# Mutating a minibinder against a translational machinery protein

The target is a translational machinery protein from Alphaproteobacteria.

Target sequence: MSAPHAAVWLNADEAHIYRFGAGEVEKRDVKANGDIRDDRAYFEAILAELTEVEGWMIAGPTGPLKDFEKYVRVGHAEQLGKKLVGVEAMDHPRDGELLRHARRRLAF

Starting binder sequence: SEEEIFERLYKEVGEIFGDNKEILYKIFKEFREKYPDVDPEEVADLFAEAAAQMAAKSKDGKFSFENFTEEDYKELIKILEKLAEKAKKRKQ

Modelled complex:
Amino acid sequence: MSAPHAAVWLNADEAHIYRFGAGEVEKRDVKANGDIRDDRAYFEAILAELTEVEGWMIAGPTGPLKDFEKYVRVGHAEQLGKKLVGVEAMDHPRDGELLRHARRRLAF
Amino acid sequence: SEEEIFERLYKEVGEIFGDNKEILYKIFKEFREKYPDVDPEEVADLFAEAAAQMAAKSKDGKFSFENFTEEDYKELIKILEKLAEKAKKRKQ
């Protein structure tokens, strides 16, 4: 059983991914490769952590946030894109702050 | 009443903590006894953050009340105490 909800905070260098629900929380981190000339590998590594999500949100500084949102909605619209219910500009939140935001957006 | 506050907390964070309502209640009671001045609405924020920190500290990146040990209980309480102290400083 995979946790059905996710919240992702990202900037250009790293992403903090929380999977939650069904009585558990899981945290994963994805870091951009230091030798990356193409954001695609970084974004795909993030998306690989979001398999079978039922609803999710992203947060982060405006630039990286918009880039990632566009990547998802252009290339992944049918699967993860339609389940993306929140996009929030946010400077480095505390762990629980992000999770509470996500819970409220995804609840009911 | 404290029971009413707990029921609201459970509605706010129960999806995170799942069906282990008794364990959550025990933690809630201990926290409320030590920090009665923390706003009940803020309690949900602190509990959610503590769950996230437990997950971040674990070897497999996961936290749940499944197979919850006494060491997990102590660590969760310790995290909650630290978060409560930070919350009090923000109000001063």
């Amino acid at each position: 059983m995979s946790a059905p909800h996710a919240a992702v905070w990202l900037n250009a260098d790293e992403a903090h991914i929380y999977r939650f629900g069904a009585g558990e929380v899981e945290k994963r981190d994805v870091k951009a490769n230091g030798d990356i000339r193409d954001d695609r590998a970084y974004f795909e590594a993030i998306l690989a952590e979001l398999t079978e999500v039922e609803g999710w949100m992203i947060a982060g500084p405006t630039g990286p946030l918009k880039d990632f949102e566009k990547y998802v909605r252009v290339g992944h619209a049918e699967q993860l894109g339609k389940k993306l219910v929140g996009v929030e500009a946010m400077d480095h939140p505390r762990d629980g702050e992000l999770l509470r935001h996500a819970r409220r957006r995804l609840a009911f | 009443s404290e029971e009413e506050i707990f029921e609201r907390l459970y509605k706010e964070v129960g999806e995170i903590f799942g069906d282990n309502k008794e364990i959550l209640y025990k933690i809630f009671k201990e926290f409320r006894e030590k920090y009665p001045d923390v706003d009940p609405e803020e309690v949900a924020d602190l509990f959610a953050e503590a769950a996230a920190q437990m997950a971040a500290k674990s070897k497999d990146g996961k936290f749940s009340f499944e197979n919850f040990t006494e060491e997990d209980y102590k660590e969760l309480i310790k995290i909650l105490e630290k978060l409560a102290e930070k919350a009090k400083k923000r109000k001063q």

Every structure and outcome here is a computed view of the interface, not a laboratory measurement.

## Mutant 1: F17->L/A56->V

Does F17->L/A56->V raise, lower, or preserve binding to the target?

Prediction: Lowers it sharply.

In the starting binder, F17 in helix 1 grazes target G23, and A56 in helix 3 grazes target K27. The mutant cannot be placed reliably on the target, which such light contacts do not explain. The starting design remains the running best.

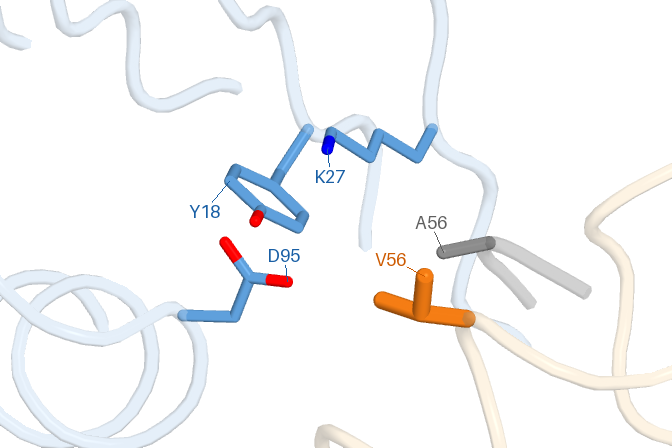
Binder A56->V near target Y18, K27 and D95, with the old side chain gray, the new one orange and target residues blue. The close-ups each come from a single predicted structure, whose polar contacts are dashed; the text follows the consensus of the predictions, so the two can differ.

## Mutant 2: F17->L/D45->Y

What does F17->L/D45->Y do to the strength of the complex?

Prediction: Weakens it greatly.

Binder D45 forms a salt bridge with target R100 that neutral tyrosine cannot make, and no dependable complex emerges. Both mutants so far share F17->L, however, so the fault may lie there.

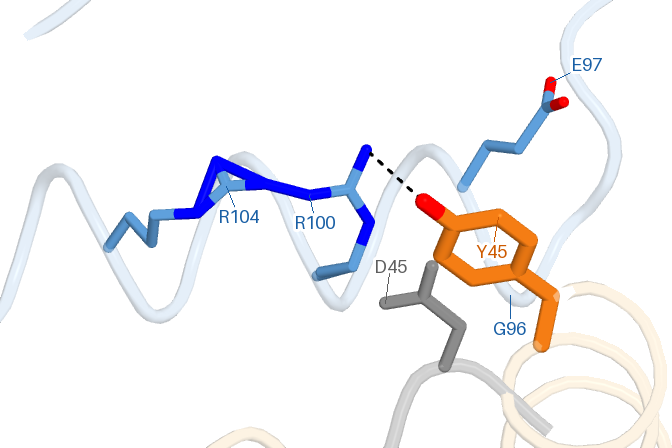
Binder D45->Y near target G96, E97, R100 and R104.

## Mutant 3: A44->I/A48->L

Would A44->I/A48->L be worth keeping for binding purposes?

Prediction: Yes, binding improves.

Like the alanines they replace in helix 3, binder I44 skims target R100 and L48 packs against it. Larger hydrophobic side chains may cover the arginine's aliphatic stem better. Binder I16 also gains packing with target R103, while binder E15 loses its backbone hydrogen bond to target G23. This becomes the running best.

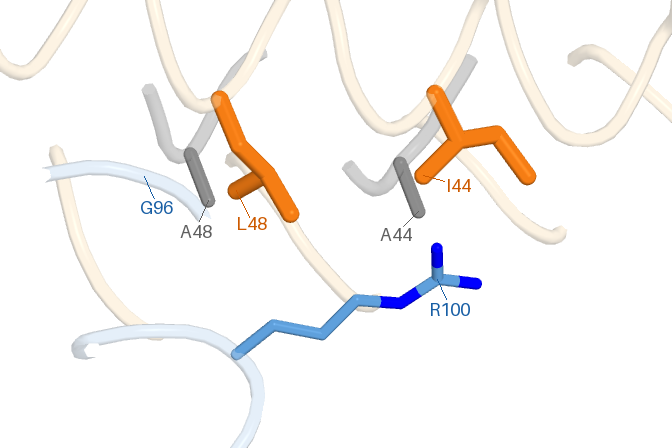
Binder A44->I/A48->L beside target G96 and R100.

## Mutant 4: G18->Y/K62->W

Tighter or looser binding after G18->Y/K62->W?

Prediction: Much looser.

Binder G18 sits in a loop brushing target G23, and the binder's strand residue K62 lies against target E24 and E26. The mutant finds no convincing placement. Tyrosine may strain the loop, and tryptophan removes a positive charge beside acidic neighbors.

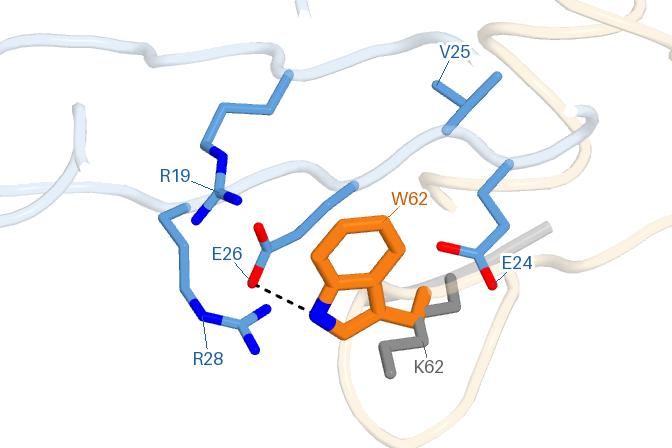
Binder K62->W near target R19, E24, E26 and R28.

## Mutant 5: A55->T/F63->Y

Does A55->T/F63->Y raise, lower, or preserve binding?

Prediction: Lowers it.

Binder T55 packs against target V25 and E26, where alanine only grazes V25, and binder Y63 keeps the backbone hydrogen bond to V25. Farther away, binder E12 loses a salt bridge with target R100, and binder I16 leaves target R103. These losses may outweigh the local gain.

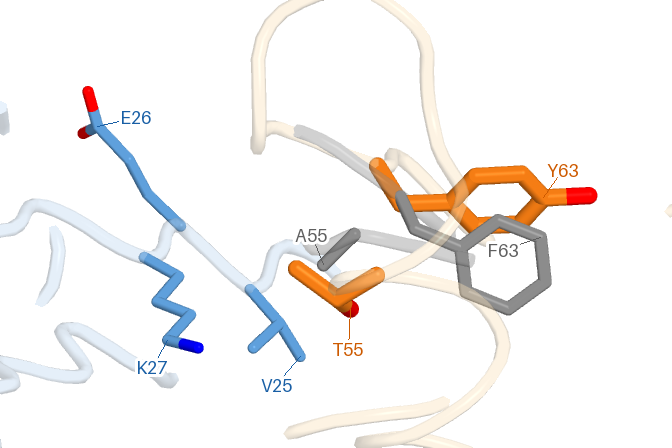
Binder A55->T/F63->Y beside target V25, E26 and K27.

## Mutant 6: E15->Q/L48->P

What does E15->Q/L48->P do to the strength of the complex?

Prediction: Weakens it severely.

Binder E15 pairs with the charge of target R103 and rests against target F108, while binder L48 covers target R100. No reliable arrangement survives. Proline probably distorts helix 3, though glutamine's lack of charge may also contribute.

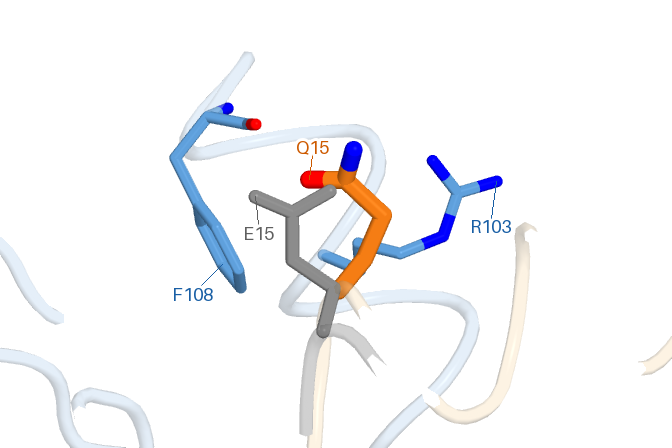
Binder E15->Q near target R103 and F108.

## Mutant 7: I16->L/A56->K

If adopted, would I16->L/A56->K be worth keeping?

Prediction: Yes, binding improves with it.

Binder L16 keeps isoleucine's packing against target F20, L99 and R103, reaches F108, and adds a backbone hydrogen bond to target E24. Binder K56 turns a faint contact with target D95 into a salt bridge, despite the target's positive K27 nearby. Hydrophobic fit, charge pairing or both could explain the gain. This is the new running best.

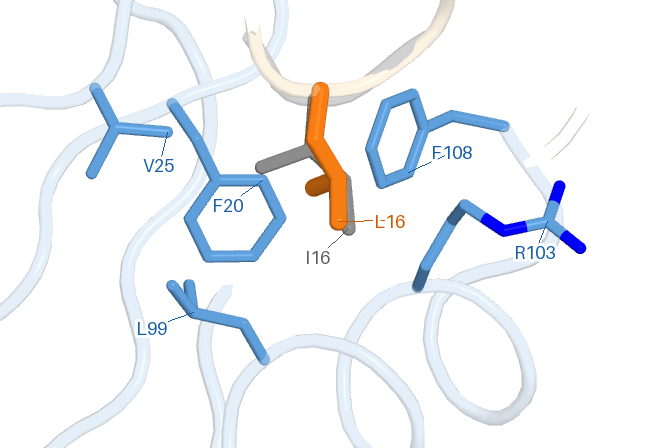
Binder I16->L among target F20, V25, L99, R103 and F108.

## Mutant 8: L16->V/E49->L/A51->L

Tighter or looser binding after L16->V/E49->L/A51->L?

Prediction: Far looser.

The mutant has no trustworthy docked position. Valine may be too short for the patch that binder L16 fills, and leucine cannot reproduce binder E49's hydrogen bonds to the backbone of target D95 and G96. Binder A51 has no lasting target contact to lose.

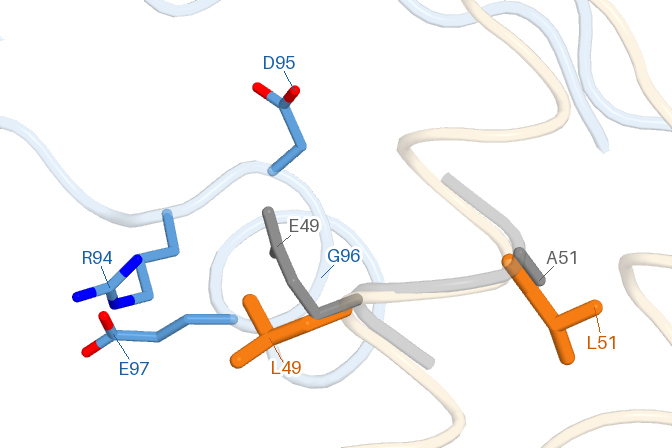
Binder E49->L/A51->L near target R94, D95, G96 and E97, with the mutant overlaid on the earlier design's pose.

## Mutant 9: V13->I/S64->N

Does V13->I/S64->N raise, lower, or preserve binding?

Prediction: Lowers it greatly.

Binder S64 hydrogen-bonds to the backbone of target G23 and leans on target E24, whereas N64 merely brushes G23. Binder position 13 stays off the target. The salt bridge from binder E12 to target R100 also disappears, suggesting a disturbance that extends to helix 1.

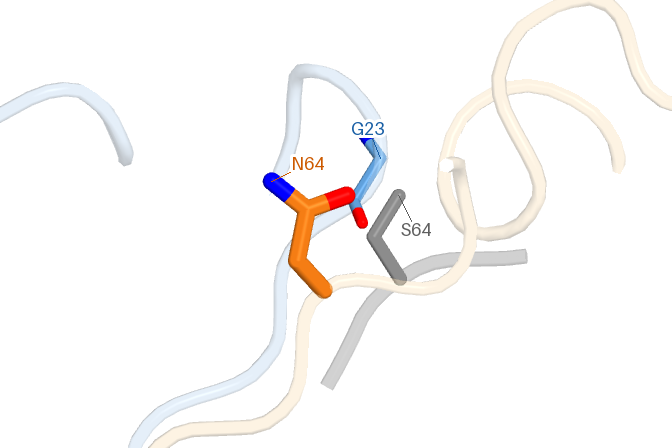
Binder S64->N beside target G23, with the old binder overlaid on the new pose.

## Mutant 10: L16->F/L48->H

What does L16->F/L48->H do to the strength of the complex?

Prediction: Weakens it sharply.

Binder F16 meets target F20 and V25 but gives up leucine's packing with L99, R103 and F108. Binder H48 touches target G96 and L99 as well as R100. The rigid phenyl ring may fit poorly, and polar histidine may suit its surface less than leucine does.

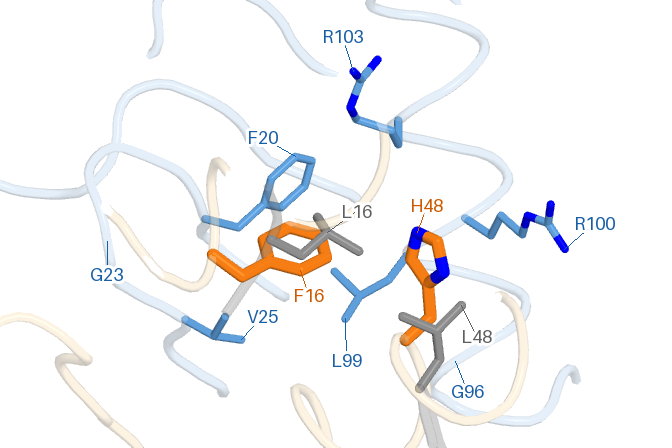
Binder L16->F/L48->H among target F20, V25, G96, L99, R100 and R103.

## Mutant 11: I44->V/G61->N/R90->H

Is I44->V/G61->N/R90->H worth keeping for binding purposes?

Prediction: No, binding declines.

Shortening binder I44 removes its packing against target R100. Binder N61 retains the backbone hydrogen bond to target K27, though the loop may prefer glycine's flexibility. Binder H90 ends a close approach of positive charges at target R94, but any relief appears insufficient.

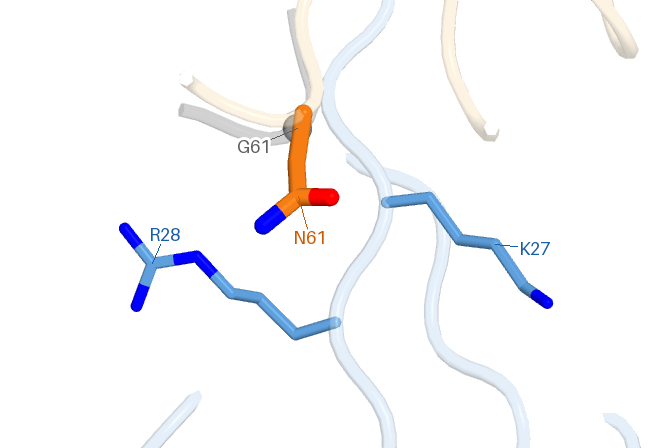
Binder G61->N beside target K27 and R28.

## Mutant 12: E12->A/S64->N

Tighter or looser binding after E12->A/S64->N?

Prediction: Much looser.

Binder E12 lies against target R100 and R103, forming a salt bridge with R100. Alanine lacks both the reach and the charge, and no credible complex results. S64->N, at the binder's contact with target G23 and E24, also appears in mutant 9, so E12->A cannot take sole blame.

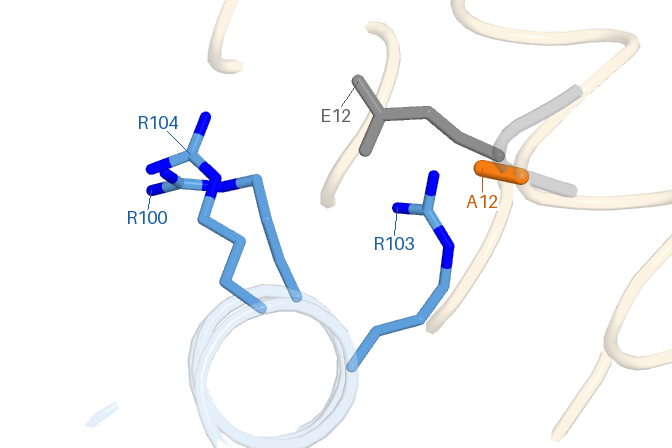
Binder E12->A near target R100, R103 and R104.

## Mutant 13: E15->D/L16->T/I44->Q

Does E15->D/L16->T/I44->Q raise, lower, or preserve binding?

Prediction: Lowers it.

Binder D15 keeps the salt bridge to target R103 and adds backbone hydrogen bonds to target A22 and G23. However, the binder's small, polar T16 only skims target F20 and R103, and its Q44 leaves target R100 for a faint touch on R104. Lost hydrophobic packing is a plausible cause.

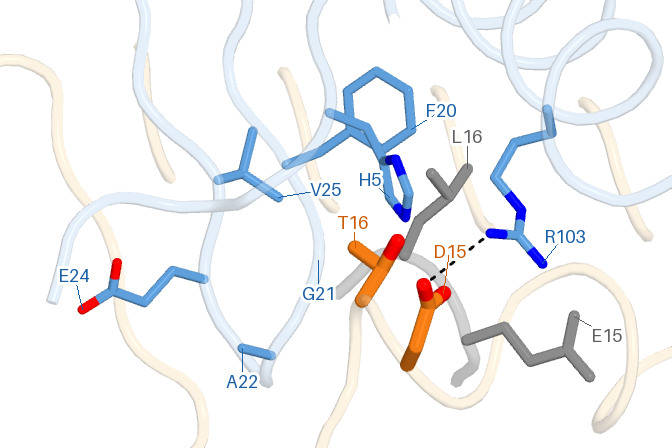
Binder E15->D/L16->T near target H5, F20, A22, V25 and R103.

## Mutant 14: L16->V/E49->L/I77->A

What does L16->V/E49->L/I77->A do to the strength of the complex?

Prediction: Weakens it greatly.

Binder I77, in helix 4, makes no sustained target contact. As in mutant 8, the binder cannot be placed with confidence. This points toward the shared L16->V/E49->L, without separating the packing around target F20 from the hydrogen bonds at target D95 and G96.

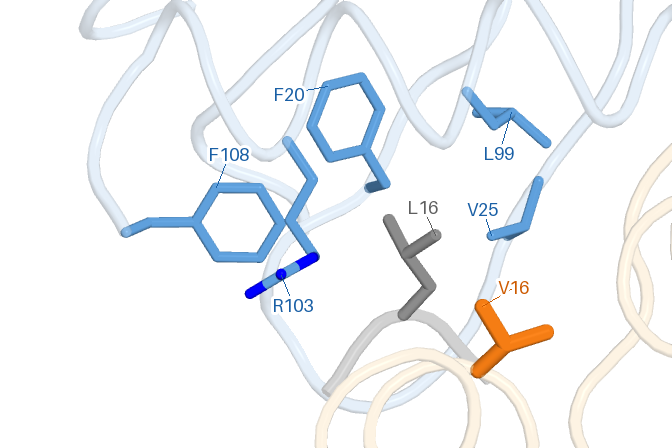
Binder L16->V near target F20, V25, L99, R103 and F108, with the mutant overlaid on the earlier design's pose.

## Mutant 15: E12->D/F17->Y/A52->Y

Would E12->D/F17->Y/A52->Y be worth adopting?

Prediction: No, binding declines with it.

Binder Y52 trades alanine's contact with target D95 for packing with target Y18, V25, E26 and L99 and a hydrogen bond to the R19 backbone. Meanwhile, the shorter binder D12 loses the salt bridge to target R100, and binder Y17 loses phenylalanine's packing with target V25 and L99. Gains at one position seem not to repay losses elsewhere.

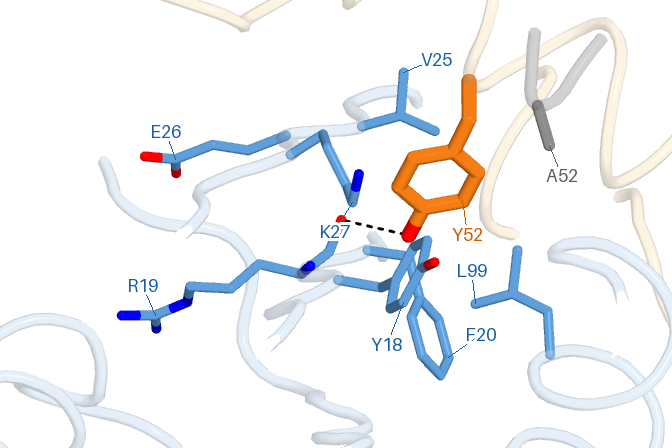
Binder A52->Y among target Y18, R19, V25, E26 and L99.

## Mutant 16: D45->N/A52->V/F63->Y

Tighter or looser binding after D45->N/A52->V/F63->Y?

Prediction: Tighter.

Binder V52 keeps alanine's contact with target D95 and also reaches target Y18 and K27. Binder N45 gives up the salt bridge to target R100, and binder Y63 preserves the backbone bond to target V25. Binder L16 loses its hold on target F20 and E24. Valine's modest extra bulk may drive the gain, but no mutant isolates it. All three mutations enter the running best.

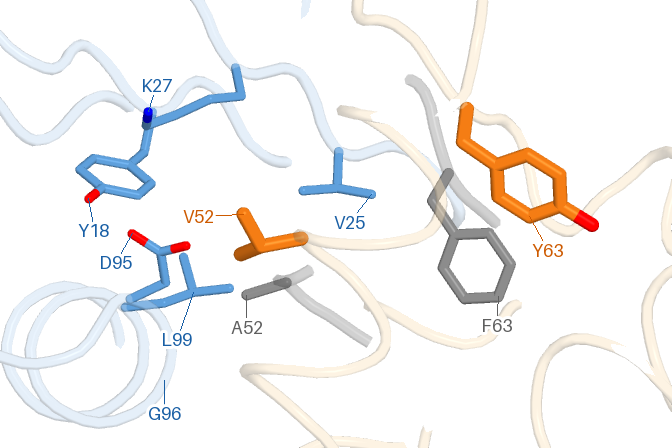
Binder A52->V/F63->Y near target Y18, V25, K27 and D95.

## Mutant 17: E41->D/Q53->E

Does E41->D/Q53->E raise, lower, or preserve binding?

Prediction: Roughly preserves it.

Either acid at binder position 41 forms a salt bridge with target R100. Binder E53 puts a negative charge near target D95, which glutamine only grazes, with little net effect apparent. The running best is unchanged.

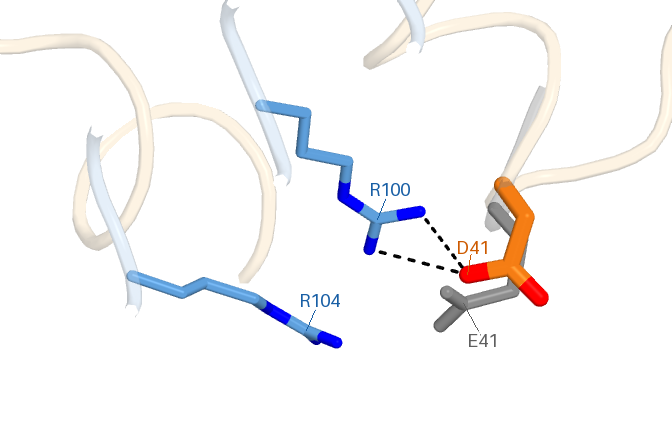
Binder E41->D near target R100 and R104.

## Mutant 18: E41->W/N45->Q

What does E41->W/N45->Q do to the strength of the complex?

Prediction: Weakens it severely.

Binder W41 packs against target R100 and makes a backbone hydrogen bond with it, but the salt bridge is gone. Binder Q45 sits more firmly against target G96 and E97 than asparagine does, while binder E12 loses a salt bridge to target R104. Poorer charge pairing with the arginines may be responsible.

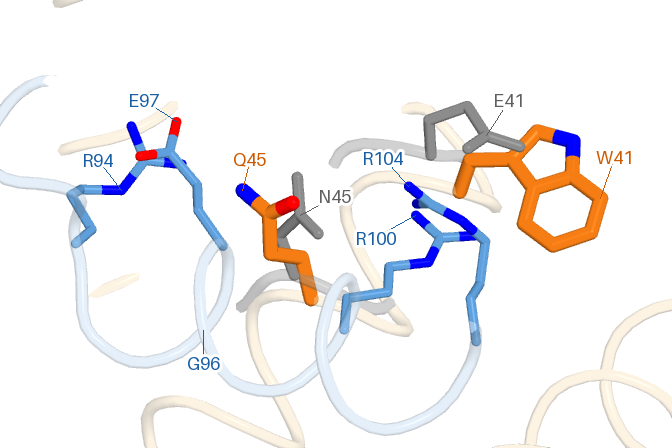
Binder E41->W/N45->Q near target R94, G96, E97, R100 and R104.

## Mutant 19: I23->L/E66->N

Is I23->L/E66->N worth keeping for binding purposes?

Prediction: Not especially; binding barely changes.

Binder position 23, in helix 2, stays off the interface. In a binder loop, N66 turns a light touch on target A22 into a hydrogen bond to its backbone, without evident benefit. Neither mutation is carried forward.

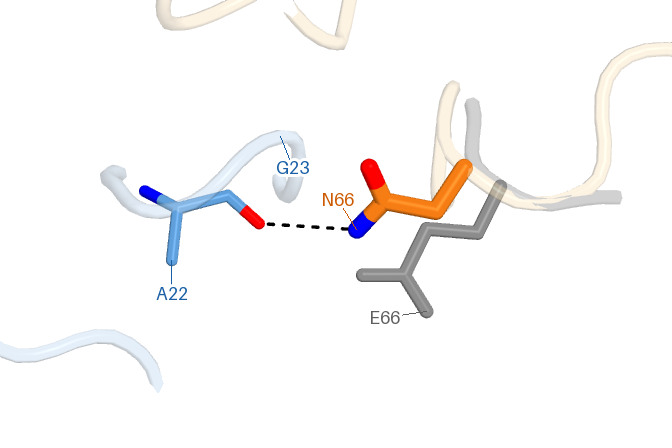
Binder E66->N beside target A22 and G23.

## The overall best: I16->L/A44->I/D45->N/A48->L/A52->V/A56->K/F63->Y

Mutant 16, which inherits the mutations of mutants 3 and 7, is the overall best. Its interface is modelled with confidence, and its predicted binding is far better than the starting design's.

Final binder sequence: SEEEIFERLYKEVGELFGDNKEILYKIFKEFREKYPDVDPEEVINLFLEAAVQMAKKSKDGKYSFENFTEEDYKELIKILEKLAEKAKKRKQ

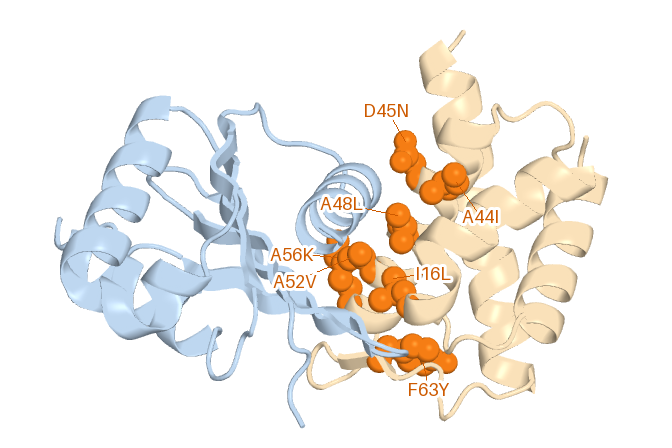
The whole final complex, with the target pale blue, the binder pale orange and side chains that differ from the start as orange spheres.

## What this target wants from a binder

The predictions favor acidic side chains facing the target's arginines: binder E12 at target R100 and R104, glutamate or aspartate at binder position 41 for target R100, and binder E42 and E49 at target R94. Binder K56 supplies the opposite charge for target D95, while binder position 45 tolerates neutral asparagine.

For packing, they favor moderately sized aliphatic residues: binder L16 against target R103, binder I44 and L48 around target R100, and binder V52 against target Y18, K27 and D95. Backbone hydrogen bonds secure the edge, joining binder G61, Y63 and F65 to target K27, V25 and G23, respectively.

Mutations always come in groups here, so warnings about single binder positions are inferences. The predictions disfavor mutants with valine, threonine or phenylalanine at 16, proline or histidine at 48, asparagine at 64, a replacement for F17, a shorter side chain at 12, or no acid at 41 or 49. Large aromatics at 41 and 52 add contacts, yet the mutants carrying them are predicted to bind less well.